Designing a nanobody against a Thermofilum DUF2067 protein

How does a binder grip a surface that is both oily and charged? The site on this DUF2067 domain-containing protein from Thermofilum mixes leucine, methionine and aromatic rings with acidic and basic side chains, across helices and loops. Burying the oily groups is favorable, while taking water from a charge is costly unless a partner compensates.

The target sequence: MKTSVKGVVLTFNFGSSAEALKFIEVLSKKVGRGAILGEIKGNKVKVFVPFSENYRKTVREIKLIYFELHSGADYRPKRFEISTVLSASNLKVAIPVQALVDALRLEGYEARLEGNHLVTNAKFQHLAELAEKISERYEEAARQRLAAPLRRLVAVVATHMNTSISDAIDLLQKLGFIESKNSELVLRFRPEDIMNKLRDFY

The starting nanobody: DVQLQESGGGLVQAGGSLRLSCAASGSSISKFLVGWWRQAPGKEREFVARIWNPRNSNLADSVKGRFTISIDSAENTLALQMNRLKPEDTAVYYCFAFSLDKYWGQGTQVTVSS

Predicted complex (target, then binder):
């Protein structure tokens, strides 16, 4: 798109140029040529997806094609028992598991909960380390008078930005995601919508 | 609405310093997450630095220890002090101010010669 200085760039690494070429061939067949711009260089493929009404669907389709073609890849989401992740973590306080999911998503990982399992393409050691960082912020947030959804959001943002709880609140207010109402801080949007906006914002 | 105007770009030898400034008008800079992105010819736009209060800023790993970002609320300006410049810092530098709405400056060219 000629005027689209705004969009997302996806980078995919392959074991060989032949695999990279095969990926480009499949993309050209399954994804419209006007919807993306692909560049191949050696074993790497860069795909630019302009912002549009359907860009999230396009990004998801590209990633699915990558995963379908990349047998044995370390990039596929794996299932981790939640209790195993948390027991491997040196937590300051118990945390909502959704906070870990949210933080992973802010870092660009796929992450979701399925029953007693966390499904993510992040490495196990990273899960444990991130949970520890979140628990430190969640402990700090517990000293604030915040409703539970807001407490989780603030702890996640403070973790992601590597900042204090009060400075994370300041950021969320400046971004227009929370507001003061009757001397209380309230969310202006549903927590998941705020998280989606934060991911796309950066 | 806020309008942003960059200044301070130019040509500098490697190892030198430049200070970019971004003047805001129409609204207080303190209401926004503000910072700098840069784009070299033929390359992807790259995050450089952001700040939302005097205590809190983030810098890209590639510029940590060399660049400093600051706000002057009294002058309603954002500054980027760039030290020990390298040829790979050559780019157009864009000031930004983000809230729900996103505002950009027009850019200022920084060229670092070997």
């Amino acid at each position: 798109m000629k005027t689209s200085v705004k969009g997302v760039v996806l980078t995919f690494n392959f074991g060989s140029s032949a695999e990279a070429l095969k990926f480009i061939e499949v993309l050209s067949k399954k994804v419209g040529r006007g919807a993306i711009l692909g560049e191949i260089k050696g074993n790497k493929v860069k795909v630019f997806v302009p912002f549009s009404e359907n860009y999230r669907k396009t990004v998801r389709e590209i990633k699915l094609i990558y995963f379908e073609l990349h047998s044995g890849a370390d990039y596929r989401p794996k299932r981790f028992e939640i209790s195993t992740v948390l027991s491997a973590s040196n937590l300051k306080v118990a945390i909502p598991v959704q906070a870990l999911v949210d933080a992973l998503r802010l870092e660009g990982y796929e992450a979701r909960l399925e029953g007693n399992h966390l499904v993510t393409n992040a490495k196990f050691q990273h899960l444990a380390e991130l949970a520890e960082k979140i628990s430190e912020r969640y402990e700090e947030a517990a000293r604030q008078r915040l409703a539970a959804p807001l407490r989780r959001l603030v702890a996640v943002v403070a973790t992601h930005m590597n900042t204090s709880i009060s400075d994370a609140i300041d950021l969320l207010q400046k971004l227009g995601f929370i507001e003061s109402k009757n001397s209380e801080l309230v969310l202006r949007f549903r927590p998941e919508d705020i998280m989606n906006k934060l991911r796309d914002f950066y | 609405d806020v309008q942003l105007q960059e200044s301070g770009g130019g040509l500098v030898q490697a190892g030198g310093s430049l200070r970019l400034s971004c003047a805001a008008s129409g609204s207080s800079i303190s209401k926004f997450l503000v910072g700098w992105w840069r784009q070299a010819p033929g390359k992807e736009r790259e995050f450089v630095a952001r700040i939302w209060n005097p205590r809190n800023s983030n810098l890209a790993d590639s510029v940590k220890g060399r660049f400093t970002i600051s706000i002057d609320s009294a002058e309603n300006t954002l500054a980027l002090q760039m030290n020990r410049l390298k040829p790979e810092d050559t780019a157009v530098y864009y000031c930004f101010a983000f809230s729900l709405d996103k505002y950009w400056g027009q850019g200022t060219q920084v060229t670092v010669s070997s």

All structures and outcomes here come from computation rather than experiment. Numbering is sequential along each chain, not by an antibody scheme. Residues from 160 upward are the target's, and lower numbers are the binder's unless stated. Each trial is compared with the parent sequence, the best design so far.

What does Arg55Asp do, reversing a CDR2 charge that forms a salt bridge with target Asp167? It is predicted to be helpful and joins the parent sequence. Asp55 has no lasting contact, but Phe98 gains packing against Leu175, Phe177 and Leu198, which may outweigh the lost bridge and hydrogen bonds.

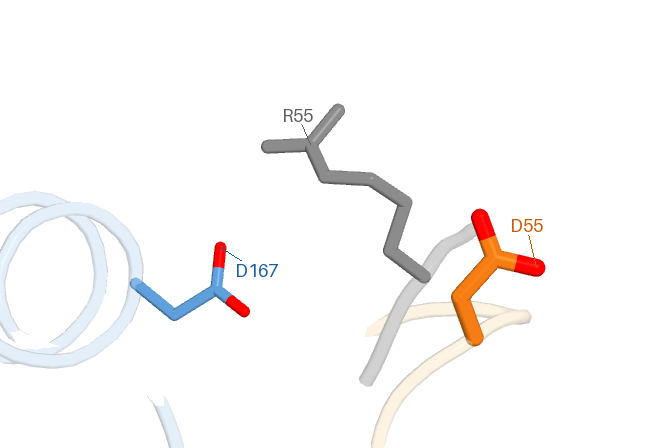
Arg55Asp near target Asp167, with the old side chain gray, the new one orange and the target blue. In every panel, a dashed line is a polar contact in that particular model; a bond that most other predictions lack is treated as absent in the text.

Phe98, in CDR3, now lies against Leu175, Phe177, Lys197, Leu198 and Phe201. How does Phe98Leu fare? It is inferior by the score. Leucine keeps only Phe201, suggesting that it cannot span the patch in this pose.

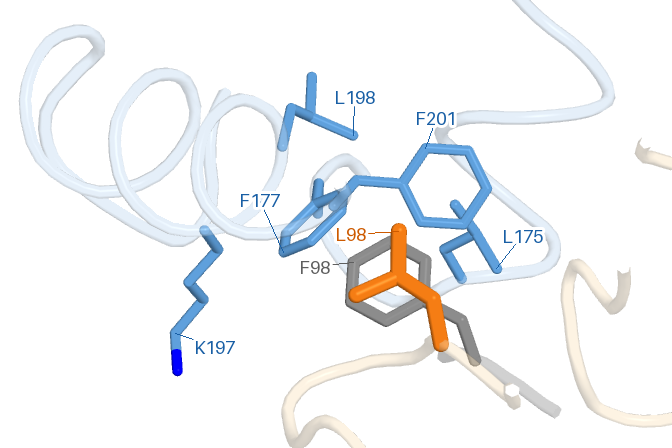
Phe98Leu with target Leu175, Phe177, Lys197, Leu198 and Phe201.

What about Leu33Tyr, where the CDR1 leucine touches Phe201? This is a far poorer predicted binder. No reliable pose emerges, so crowding by the larger ring is only a guess.

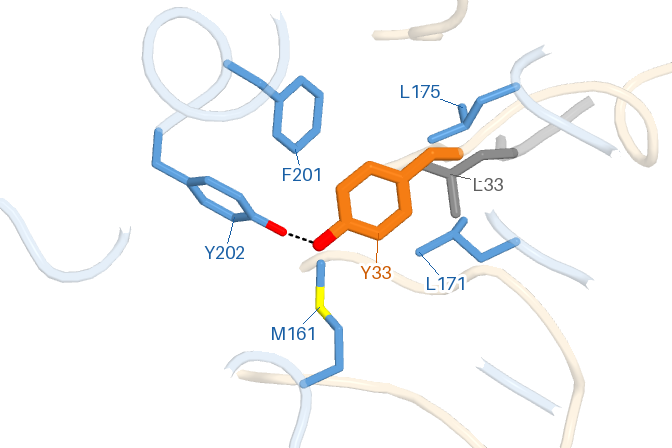
Leu33Tyr with target Met161, Leu171, Leu175, Phe201 and Tyr202.

Asn56 in CDR2 hydrogen-bonds to Asp167, while Phe96 in CDR3 has no regular partner. What comes of Asn56His/Phe96Trp? The pair is predicted to be harmful. His56 rests on Asp167 without the hydrogen bond, and Trp96 reaches Phe201. Either the lost bond or the added bulk could be responsible.

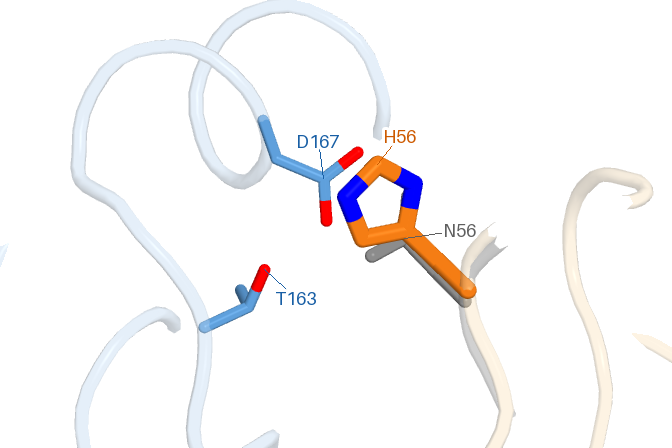
Asn56His beside target Thr163 and Asp167.

Lys102 in CDR3 lies along Asp200 and Phe201, hydrogen-bonding to the Asp200 backbone. Where does Lys102Tyr lead? To a poorer predicted binder. The pose shifts, and tyrosine only grazes the target's Glu53 and Phe201. Lysine's hydrogen bond probably helps seat the loop.

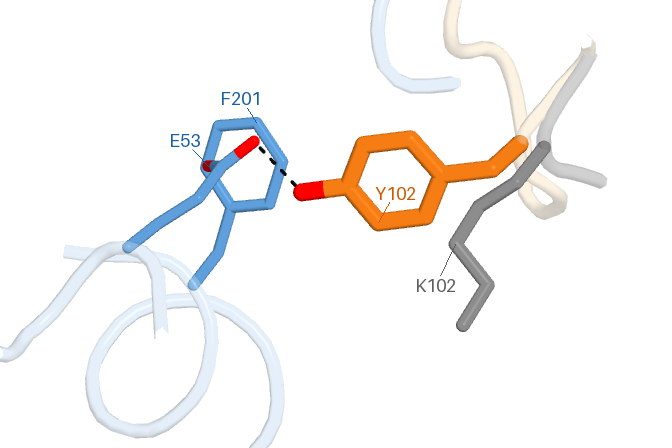
Lys102Tyr near target Glu53 and Phe201, with the old binder overlaid on the new pose.

Arg50 in CDR2 touches Met161, and Leu100 in CDR3 meets Gly176, Phe177 and Phe189, its backbone bonded to Lys197. What follows from Arg50Phe/Leu100Tyr? The variant is far inferior by the score. Phe50 adds Phe201 and Tyr202, but Tyr100 keeps only Phe189, and Phe98 loses Phe177 and Leu198. The new rings may together unseat CDR3.

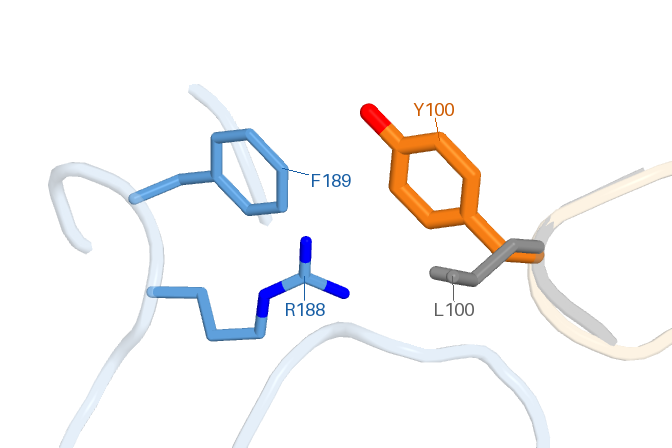
Leu100Tyr near target Arg188 and Phe189, with the old binder overlaid on the new pose.

How does Phe96Ile fare, given that Phe96 holds no steady target contact? It is predicted to be very harmful. Ile96 brushes Phe201 and Leu100 loses Gly176, changes too small to explain the result.

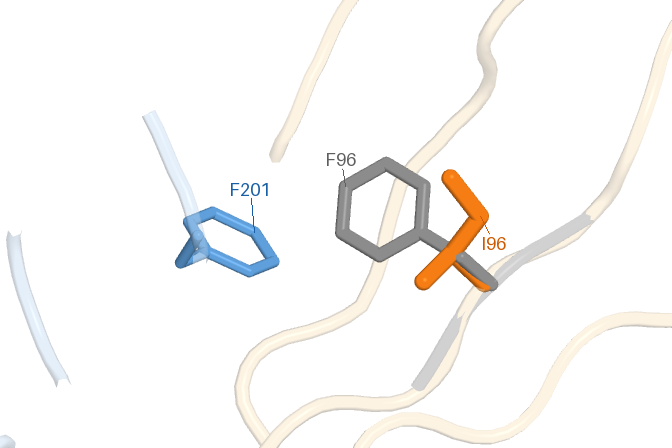
Phe96Ile near target Phe201, with the old binder overlaid on the new pose.

Phe32 in CDR1 only skims Lys174, while Lys102 holds the Asp200 backbone. What does Phe32Tyr/Lys102Glu give? A much poorer predicted binder. Tyr32 finds no stable partner, Glu102 forms a salt bridge with Lys197, and Phe98 loses Leu175, Phe177 and Leu198. The new bridge apparently cannot repay the lost packing, though neither mutation can be singled out.

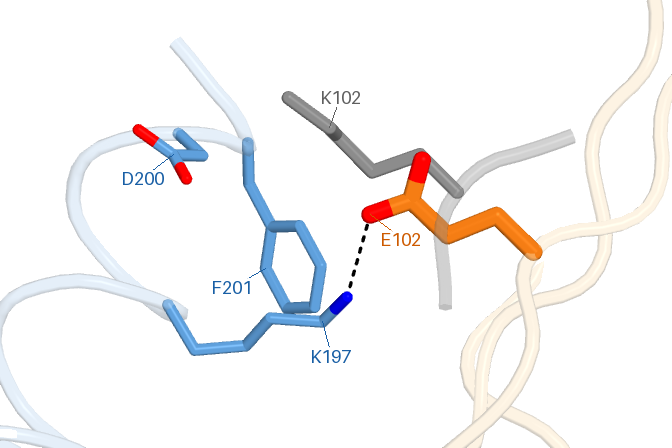
Lys102Glu with target Lys197, Asp200 and Phe201.

What if Phe98Ala/Lys102Tyr replaces both the ring on the Leu175 patch and the lysine on Asp200? By the score, the result is greatly inferior. The pose shifts and both new residues touch only Phe201. Since Lys102Tyr alone costs less, removing the ring probably adds to the damage.

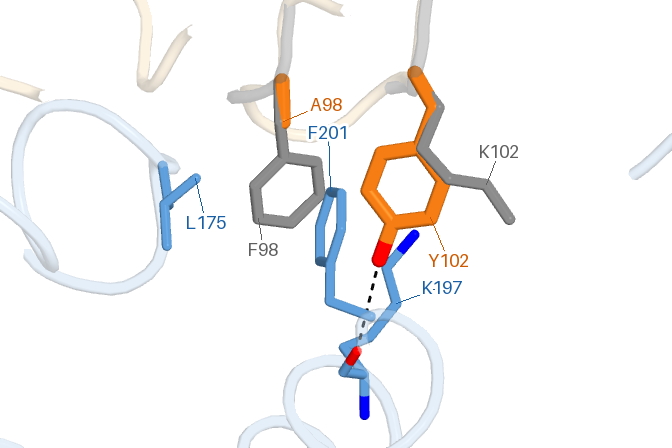
Phe98Ala/Lys102Tyr with target Leu175, Lys197 and Phe201, the old binder overlaid on the new pose.

And Phe96Leu, again replacing the ring that lacks a steady partner? It is predicted to be very harmful. Leu96 packs against Phe201, and Leu100 again loses Gly176. The contacts explain little, but phenylalanine's particular shape may support the base of CDR3.

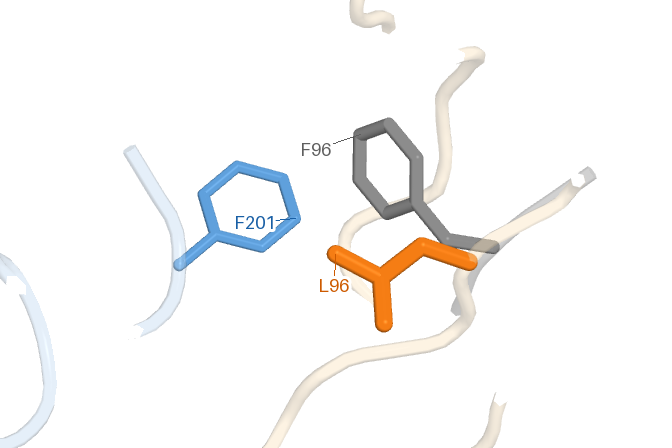
Phe96Leu beside target Phe201.

Val34 in CDR1 has no persistent target contact, whereas Phe98 spans the patch from Leu175 to Phe201. How does Val34Met/Phe98Leu do? It is a far poorer predicted binder. Met34 gains no partner and Leu98 keeps only Phe201. The drop exceeds that of Phe98Leu alone, so methionine may disturb the nanobody's own packing.

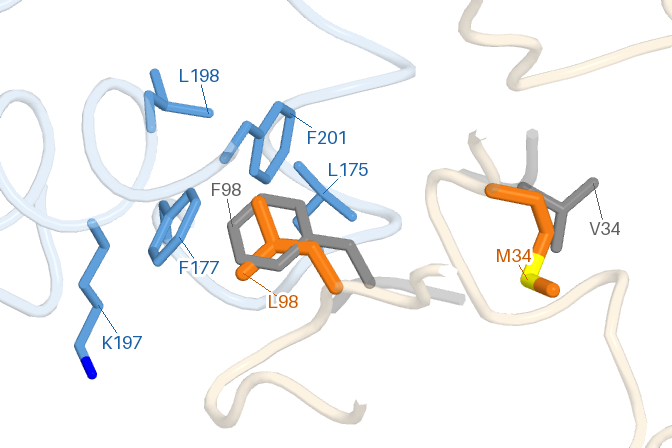
Val34Met/Phe98Leu with target Leu175, Phe177, Lys197, Leu198 and Phe201.

What happens with Phe32Asn/Arg50Trp, where the old residues skim Lys174 and rest on Met161, respectively? The combination is predicted to be severely harmful. It yields no trustworthy pose, so contacts cannot tell us which mutation matters.

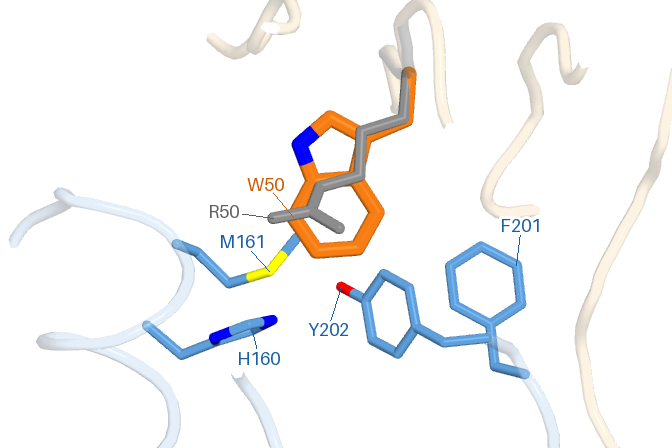
Arg50Trp with target His160, Met161, Phe201 and Tyr202, the variant overlaid on the earlier design's pose.

Asn53 in CDR2 has no steady contact in the parent sequence, and Phe98 covers Leu175, Phe177, Lys197, Leu198 and Phe201. What should we expect of Asn53Asp/Phe98Leu? It is superior by the score, and both mutations join Arg55Asp in the parent sequence. The pose shifts, with Leu98 settling on Lys197 and Leu198 and Leu33 reaching Leu175. New hydrogen bonds link the Phe32 backbone to Lys174 and framework Trp37 to the Asp200 backbone. Because Phe98Leu alone is inferior, Asp53 seems to favor a pose that suits leucine, although it has no steady contact to show how.

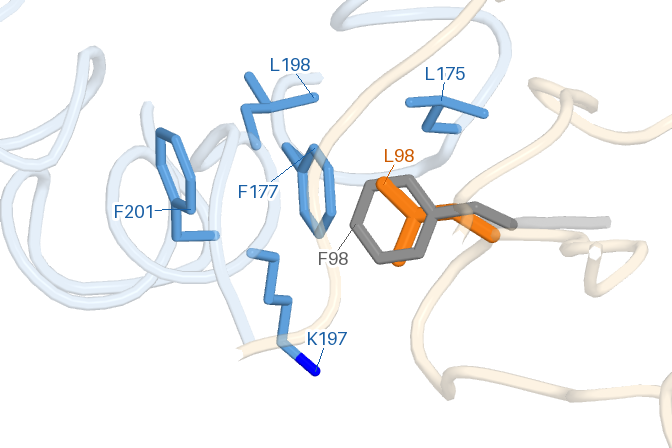
Phe98Leu among target Leu175, Phe177, Lys197, Leu198 and Phe201.

Leu33 now nestles against Leu171 and Leu175, and Asn56 hydrogen-bonds to Thr163. What does Leu33Trp/Asn56Arg produce? A much poorer predicted binder, with no dependable pose. The resemblance to Leu33Tyr suggests crowding at position 33, though arginine may contribute.

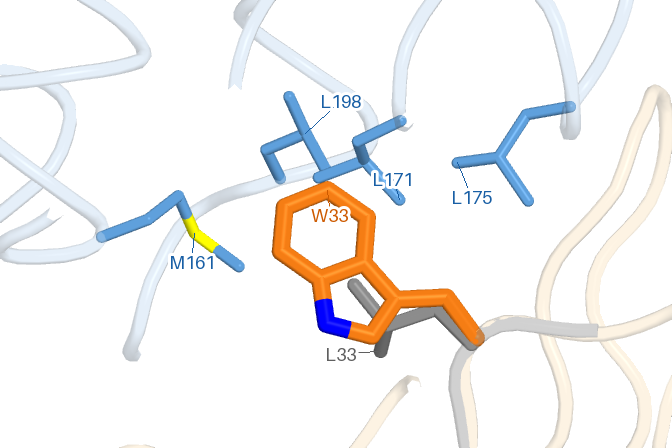
Leu33Trp with target Met161, Leu171, Leu175 and Leu198.

Lys102 now lies against Tyr202, close to the like charge of Arg199. What is the effect of Lys102Ser? It is predicted to be very harmful. Serine scarcely reaches Lys197. Contacts form elsewhere with Phe201, but the hydrogen bonds from Trp37 to Asp200 and Arg45 to Tyr202 disappear. Lysine's long chain may help align the target's tail with the framework.

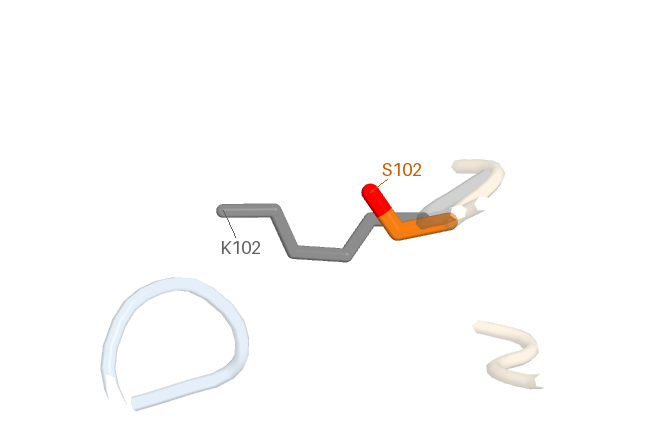
Lys102Ser, with the old binder overlaid on the new pose and no target residue near enough to draw.

With Leu33 on Leu171 and Leu175, and Leu100 on Gly176, Phe177 and Phe189, how does Leu33Phe/Leu100Gly turn out? It is far inferior by the score, and its pose is uncertain. A ring at 33 could crowd the helix, and glycine could loosen CDR3, but this trial cannot separate the two.

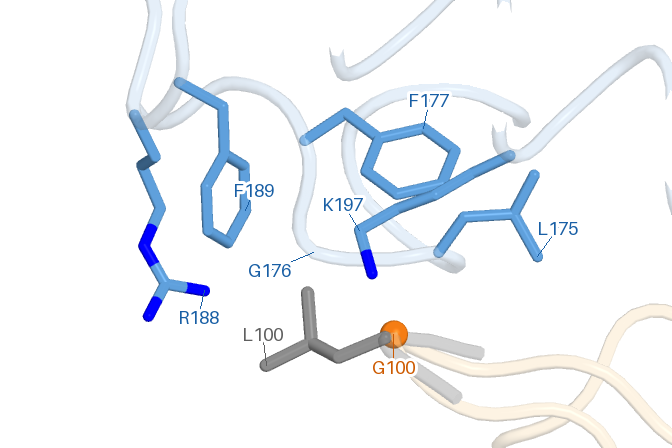
Leu100Gly with target Leu175, Gly176, Phe177, Arg188, Phe189 and Lys197.

What of Asn56Val/Leu100Glu, replacing the asparagine bonded to Thr163 and the leucine on Gly176, Phe177 and Phe189? It is predicted to be harmless, about level with the parent sequence, which stays unchanged. Val56 brushes Thr163 and Asp167. Glu100 keeps Phe189 and the backbone bond to Lys197, and adds a salt bridge with Arg188 that may offset the lost contacts.

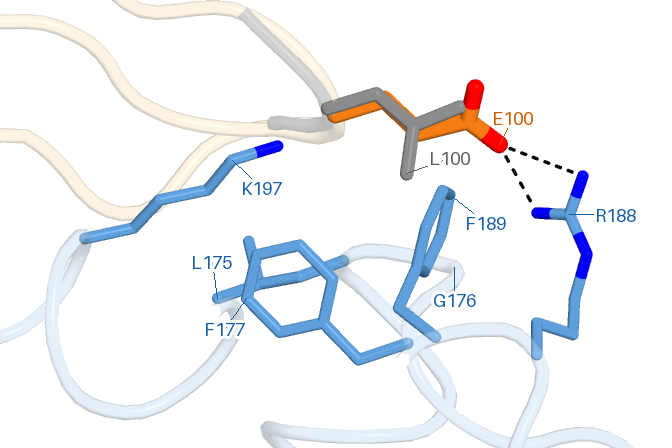
Leu100Glu with target Leu175, Gly176, Phe177, Arg188, Phe189 and Lys197.

The best design overall carries Asn53Asp/Arg55Asp/Phe98Leu. It is a far better predicted binder than the start, with a confidently modelled interface.

Its sequence: DVQLQESGGGLVQAGGSLRLSCAASGSSISKFLVGWWRQAPGKEREFVARIWDPDNSNLADSVKGRFTISIDSAENTLALQMNRLKPEDTAVYYCFALSLDKYWGQGTQVTVSS

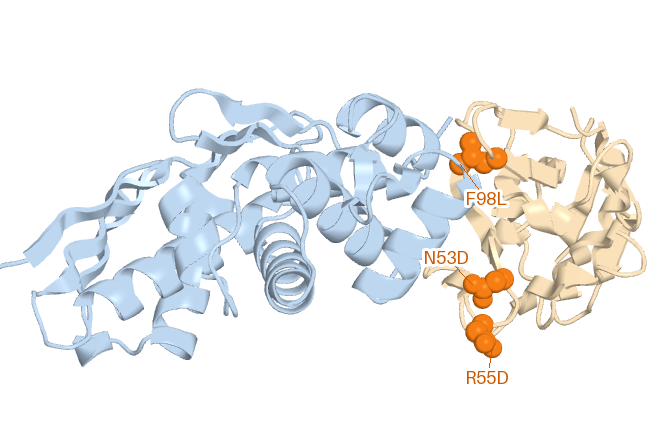
The whole final complex, with the target pale blue, the binder pale orange and the side chains of Asn53Asp/Arg55Asp/Phe98Leu as orange spheres.

So what does this target want? The predictions favor a hydrophobic center, with Leu33 on Leu171 and Leu175, Trp52 on Met161 and Leu171, Leu98 on Lys197 and Leu198, and Leu100 on Phe177 and Phe189. Around it, binder backbone groups hydrogen-bond to Lys174, Asn56 bonds to Thr163, and Arg50 pairs with Asp200. Framework Trp37, Arg45, Phe47 and Trp104 hold the target's tail, helped by phenylalanine at 96 and lysine at 102.

The predictions also favor aspartate at 55, and aspartate at 53 together with leucine at 98, while tolerating glutamate at 100 alongside valine at 56. They argue against aromatic rings at 33 and against replacing Phe96 or Lys102. Rings at 50, and tyrosine or glycine at 100, look unfavorable too, though these appear only in paired mutations.